An aspartate in a loop of the target sits where side chains from two binder helices converge, in a site it shares with tryptophans and a scatter of glutamates. The target is a DNA-directed RNA polymerase subunit from the saccharomyceta fungi, possibly just one domain of it, and the binder is a 67-residue minibinder. Every structure and binding effect here is a computational prediction, with no experimental measurement behind it.

Target sequence: MIVFRPFVGEILVGWVSSCTEEGINVKMEFFDDIHIPKSLLFEECSFVPREQAWLWKTEESELYIDTNEKIRFRVEQEIFSNQPPKRPGVEEEEQVHNQVPPYSIIGSCQTDGMGLVSWWE

Starting binder: SMADYVFRELHDNLPPVYRKLFKKVFRDLYRKYAGKDEAAMRELYRASYRFHALLLRRHARSVARNQ

Backbone model:
């Protein structure tokens, strides 16, 4: 049995799976339930709805956080949750929409060296 | 050259973690402005100093968060 449970404060690298106005979803080879909320991005980042990407914009540069890019984050918090039992006759679409993973991770990109790996290397 | 001097001065006075990012941005600014006229060169230097100050401010915030 393989158990993925990083330490809070651990630095990990994954890939950006999607960007929404709420933040950035991240995937790794064996674990996909990682979210970086907008409040844990650094202050200069903003979401660009047309691009479905996050942008660090200055007068001097524009640096996008987009899908399939390597992203370095710090484990900020673990979330454990229970899913409600399936009810007979409930639509699959509604059940999927209401499902949450039993274990998920909140990541942070607020400190030096966090964010896209390509920014720092 | 003056551009080389400004680059070295600013680059070497950054925390190491920011040096590669600064170099990438400075290169883009140099391509945009260099070789045009005196006003463009002033803009290159002004933008470089401004970005340098932004990176130092980010570093200060990062250090504060680790305390």
């Amino acid at each position: 049995m393989i158990v993925f449970r990083p330490f809070v404060g651990e630095i990990l690298v994954g890939w950006v799976s999607s960007c929404t106005e709420e933040g950035i979803n991240v995937k790794m080879e064996f674990f996909d339930d990682i979210h970086i909320p907008k409040s844990l991005l650094f202050e200069e980042c903003s979401f660009v709805p047309r691009e479905q990407a996050w942008l660090w914009k200055t007068e001097e540069s524009e640096l996008y956080i987009d899908t399939n890019e390597k992203i370095r984050f710090r484990v900020e918090q673990e979330i454990f949750s229970n899913q409600p039992p399936k009810r007979p006759g409930v639509e699959e679409e509604e059940q999927v929409h209401n499902q949450v993973p039993p274990y998920s991770i909140i990541g942070s990109c607020q400190t030096d060296g966090m964010g896209l790996v390509s920014w720092w290397e | 050259s003056m551009a080389d001097y400004v680059f070295r001065e600013l680059h070497d006075n950054l925390p190491p973690v920011y040096r590669k990012l600064f170099k990438k941005v400075f290169r883009d600014l140099y391509r945009k402005y260099a070789g045009k006229d005196e006003a463009a060169m002033r803009e290159l230097y002004r933008a470089s100093y401004r970005f340098h100050a932004l990176l130092l401010r980010r570093h200060a915030r990062s250090v504060a968060r680790n305390q």

That aspartate is the target's D112, met by the binder's V17, Y18, H59 and S62. The binder's second helix also reaches the target's W56 and W120, while its third runs past the target's E43, E44, E59 and E60. Each trial makes one mutation in the running best, which begins as the starting binder.

## Trial 1: R65K

What happens when lysine replaces R65, on the binder's third helix?

Prediction: R65K ties with the running best in silico. Arginine forms a salt bridge with the target's E43 and rests against its Q110 and T111. Lysine keeps the packing without the bridge, which suggests that the bridge contributes little. R65 stays.

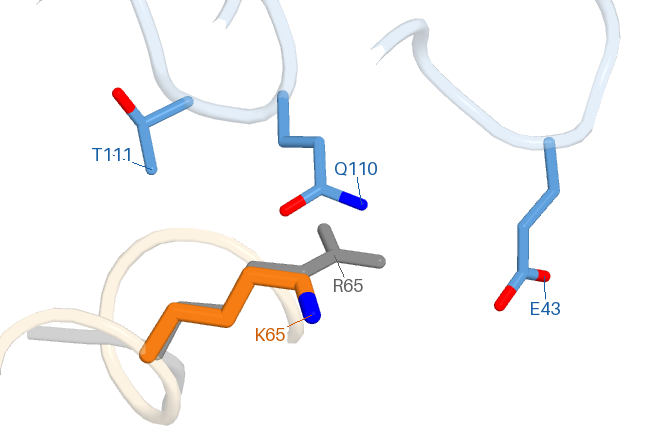
R65K beside the target's E43, Q110 and T111, with the old side chain in gray, the new one in orange and target residues in blue. Dashes in these pictures mark polar contacts in a single prediction; some don't hold up in repeat predictions, and the text doesn't count them.

## Trial 2: R65H

How does histidine fare at the same position?

Prediction: The mutant again performs about level with the running best. The shorter ring touches only the target's T111, giving up both E43 and Q110. The position seems tolerant, but with no gain the mutation is left behind.

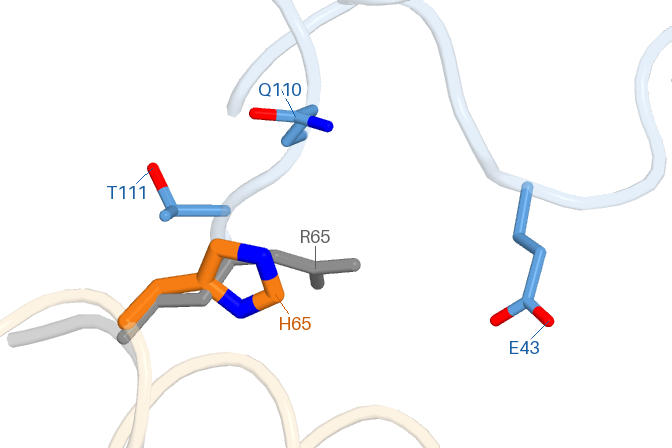
R65H with the target's E43, Q110 and T111.

## Trial 3: S62Y

What does a tyrosine do in place of S62, about a turn back along this helix?

Prediction: S62Y underperforms in silico. Serine nestles against the target's T111 and D112 and hydrogen-bonds to the D112 backbone. The mutant cannot be placed reliably, so its contacts are unknown, but a large ring probably lacks room so close to the loop. The binder keeps S62.

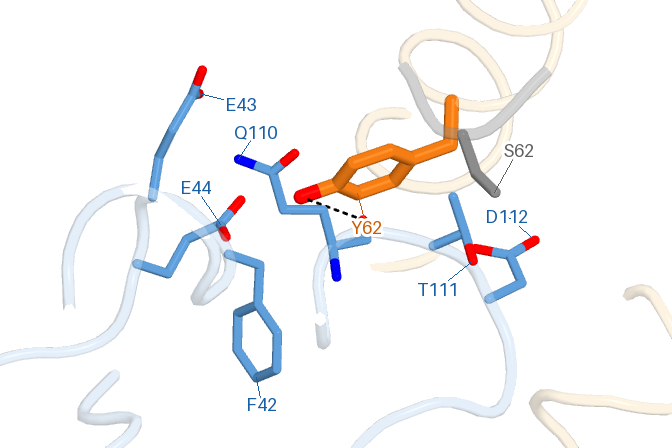
S62Y near the target's E43, Q110, T111 and D112.

## Trial 4: H59K

The binder's H59, also on the third helix, faces the target's D112. How does lysine compare?

Prediction: It underperforms, and histidine is retained. H59 hydrogen-bonds to D112, whereas the lysine variant yields no trustworthy binding arrangement. Although lysine complements the charge, its long, flexible chain may fail to put a donor where the compact ring does.

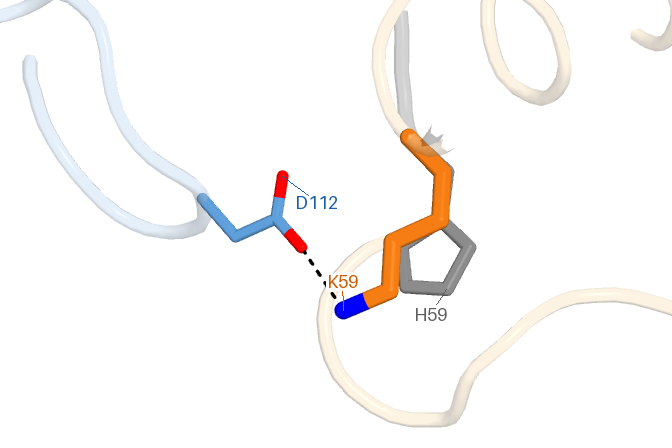
H59K and the target's D112.

## Trial 5: K20N

On the binder's second helix, what follows from exchanging K20 for asparagine?

Prediction: K20N outperforms the running best in silico and takes its place. Lysine simply lies against the target's E121. Asparagine keeps that contact and adds a hydrogen bond to the backbone of the target's W120, a plausible source of the gain. Elsewhere, the binder's R65 loses its salt bridge to the target's E43.

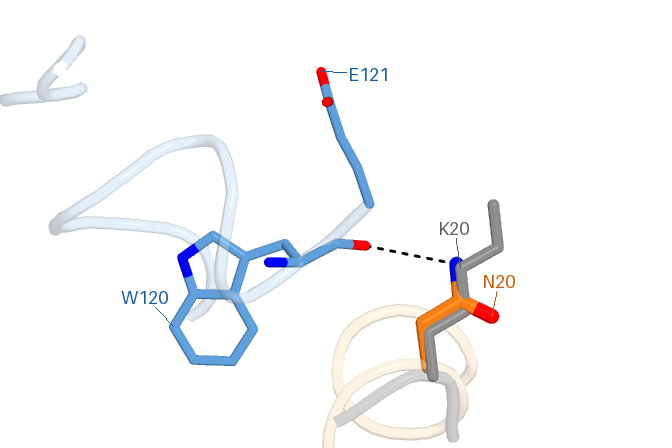
K20N beside the target's W120 and E121.

## Trial 6: V17N

What does asparagine do a turn earlier, in place of the binder's V17?

Prediction: This mutant underperforms by a wide margin and is dropped. Valine packs against the target's D112, while asparagine leaves the binder's placement uncertain. Even beside a charged residue, this position may need a small nonpolar surface more than a hydrogen-bonding group.

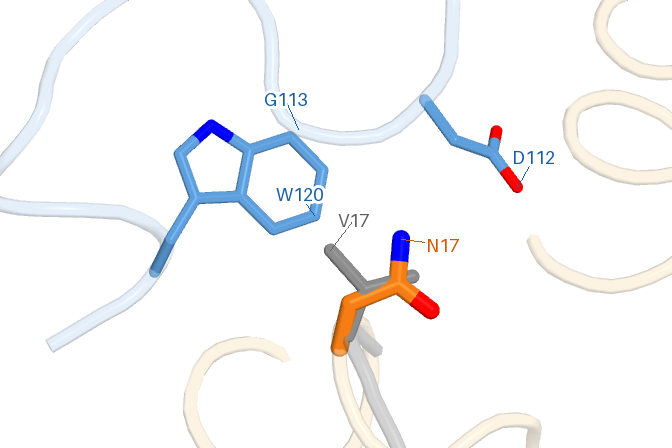
V17N with the target's D112, G113 and W120.

## Trial 7: R50K

R50, on the binder's third helix, faces the target's E59 and E60. What changes with lysine?

Prediction: R50K underperforms in silico, so arginine remains. Arginine makes salt bridges with both glutamates, but lysine bridges only to E59 and merely rests on E60. Losing the polar link to E60 is the likely cost, and a new bridge from the binder's R61 to the target's E43 does not offset it.

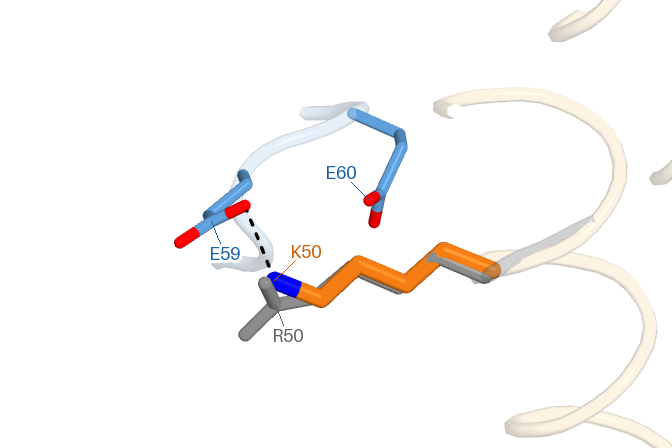
R50K facing the target's E59 and E60.

## Trial 8: F51R

Next door, the binder's F51 lies against the target's E60. How does arginine fare there?

Prediction: The running best far outperforms the mutant, and F51 stays. The ring offers E60 a broad packing surface, and with arginine no dependable complex emerges. The nearby negative charge apparently cannot make up for removing a hydrophobic ring, which may also support the binder's own fold.

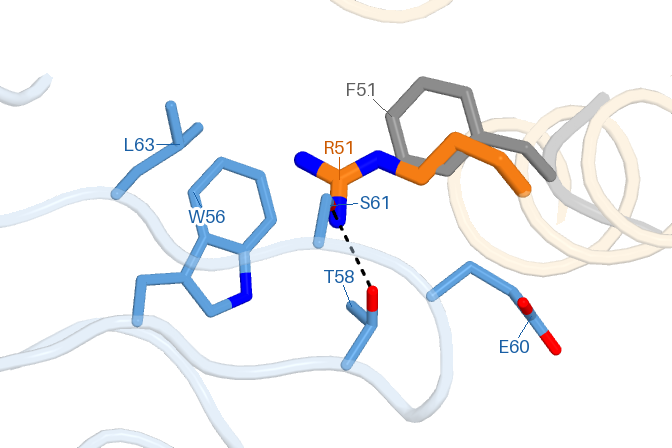
F51R among the target's W56, T58, E60, S61 and L63.

## Trial 9: R58L

What comes of putting leucine in place of R58, on the binder's third helix?

Prediction: R58L outperforms in silico and is carried forward. Arginine touches the target's F42 and W56 and forms a salt bridge with its E44. Leucine keeps only W56, while the binder's R61 gains a bridge to the target's E43. A helix-friendly hydrocarbon may suit the tryptophan better than a charge does, though the new bridge could also contribute.

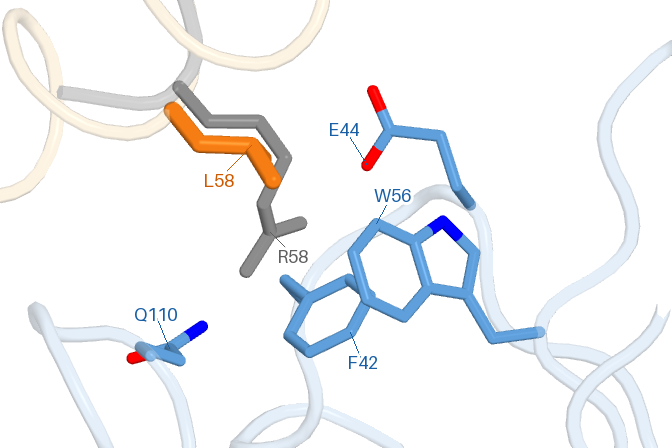
R58L with the target's F42, E44, W56 and Q110.

## Trial 10: L29K

L29, on the binder's second helix, only grazes the target's E60. What is the effect of lysine here?

Prediction: L29K underperforms and is set aside. Lysine packs against E60 and hydrogen-bonds to the backbone of the target's E59, but the binder's R50 loses both its packing and its salt bridge with E60. The newcomer seems to compete with an existing contact.

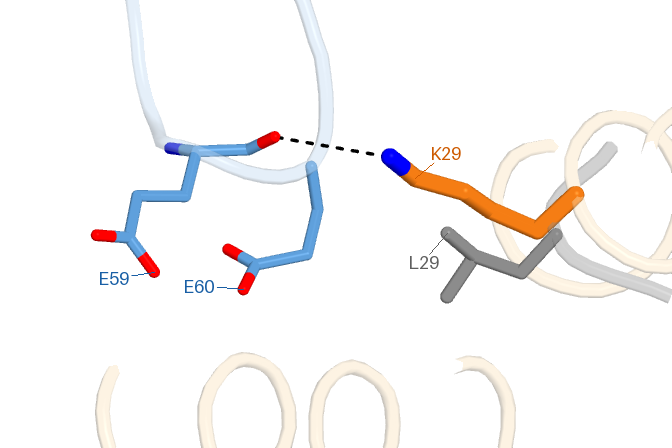
L29K near the target's E59 and E60.

## Trial 11: R65L

How does leucine do at the binder's position 65?

Prediction: The leucine variant outperforms the running best in silico and succeeds it. By now, arginine hydrogen-bonds to the backbone of the target's Q110 and lies against Q110 and T111. Leucine keeps just the packing, so the contacts alone do not explain the gain. Since lysine and histidine made no difference earlier, nonpolar character may be what helps.

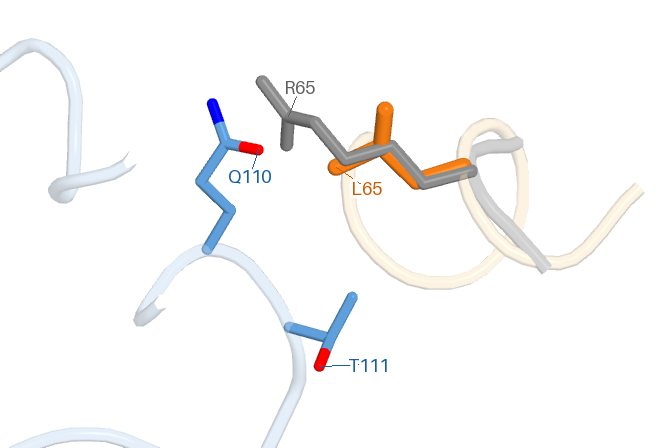
R65L against the target's Q110 and T111.

## Trial 12: V17I

What happens when the binder's V17 grows by one carbon, to isoleucine?

Prediction: V17I underperforms, leaving valine in place. Isoleucine keeps the contact with the target's D112 and extends to G113. Farther along the helix, the binder's V25 gains contact with the target's S61, while its L21 loses the target's L63. The extra bulk may nudge the helix out of position, so size as well as polarity appears to matter here.

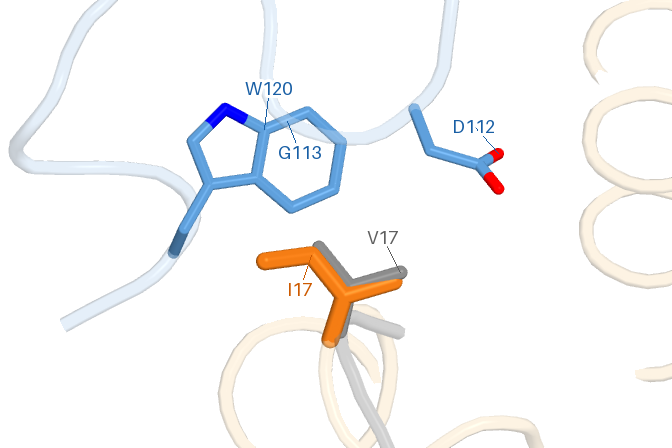
V17I with the target's D112, G113 and W120.

## Trial 13: F51R

With leucines now at the binder's positions 58 and 65, how does F51R fare?

Prediction: Once more it underperforms heavily in silico and is discarded. Phenylalanine still rests on the target's E60, and the arginine variant again has no reliable placement. The same result in two backgrounds points to a local need that arginine cannot meet.

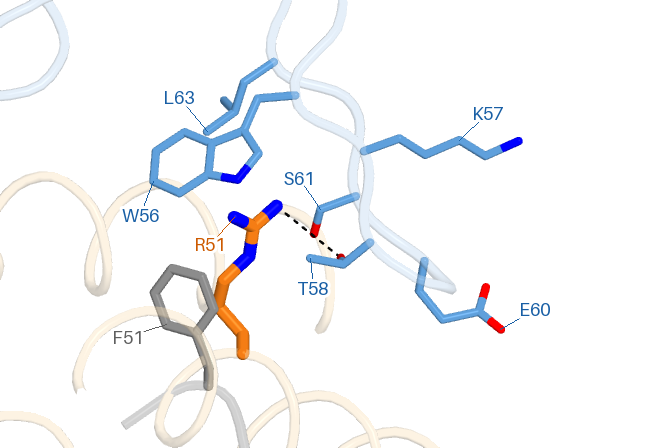
F51R near the target's W56, K57, T58, E60, S61 and L63.

## Trial 14: R50H

What does histidine make of the glutamate pair opposite the binder's R50?

Prediction: R50H outperforms in silico and becomes the running best. Hydrogen bonds to the target's E59 and E60 replace the salt bridges, and packing against both persists. The binder's R46 gains a bridge to E59, although the binder's own E43 now lies near that like charge. Given lysine's result, polar links to both glutamates may matter more than a positive charge at position 50.

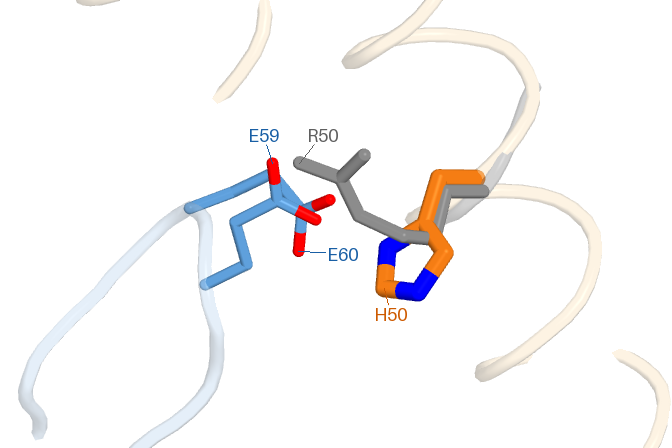
R50H facing the target's E59 and E60.

## Trial 15: L21Y

L21, on the binder's second helix, sits among the target's W56, L63 and W120. How does tyrosine compare?

Prediction: L21Y underperforms, and leucine is kept. Tyrosine holds all of those contacts and adds packing and a hydrogen bond with the target's S61, while the binder's V17 gains contact with W120. The contacts do not account for the loss, though the larger, more polar side chain may strain the fit.

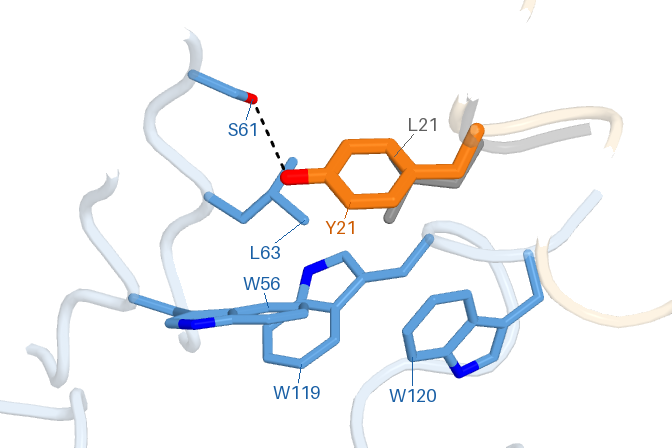
L21Y among the target's W56, S61, L63, W119 and W120.

## Trial 16: L65M

What changes when methionine replaces the binder's L65?

Prediction: The two designs perform about equally in silico, so leucine stays. Both side chains lie against the target's Q110 and T111, consistent with a position that prefers a nonpolar group without demanding a particular shape.

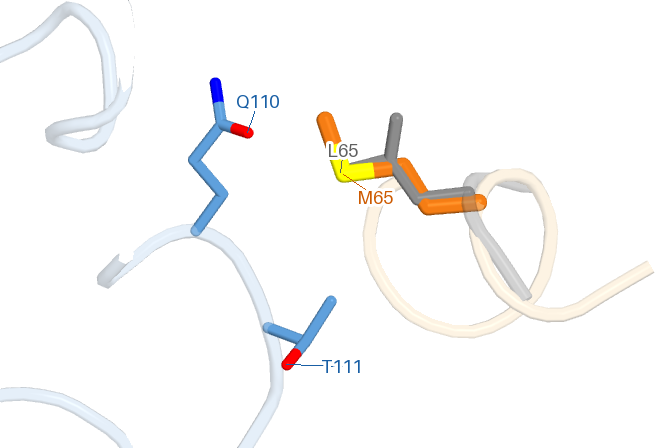
L65M against the target's Q110 and T111.

## What this target wants

The best design overall carries K20N, R50H, R58L and R65L. It far outperforms the starting binder in silico, and its interface is predicted with confidence.

Final binder: SMADYVFRELHDNLPPVYRNLFKKVFRDLYRKYAGKDEAAMRELYRASYHFHALLLRLHARSVALNQ

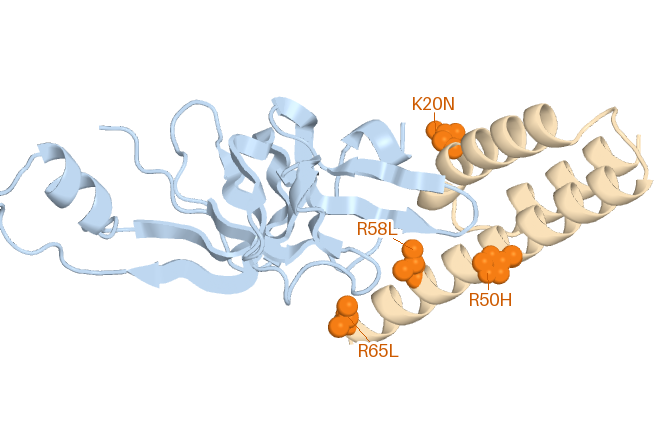
The final complex, with the target in pale blue, the binder in pale orange and the side chains that differ from the start as orange spheres.

Around the target's D112, the predictions favor a close fit from the binder: valine at 17, histidine at 59 and a small serine at 62. The binder's Y18 also hydrogen-bonds to D112, though it is never varied. Over the target's W56, the predictions favor leucines at binder positions 21 and 58, and against its Q110 and T111, leucine or methionine at 65.

Polar groups do well where they meet specific partners. The binder's N20 reaches the backbone of the target's W120, and its H50 engages both E59 and E60, with F51 packed alongside. Its untested K24, R46 and R61 supply further polar links.

The predictions disfavor extra bulk at binder positions 17, 21 and 62, asparagine at 17, arginine at 51, and lysine at 29, 50 or 59. Acidic as this site is, they favor well-fitted packing and well-placed hydrogen bonds over added positive charge: every retained mutation replaces a lysine or an arginine.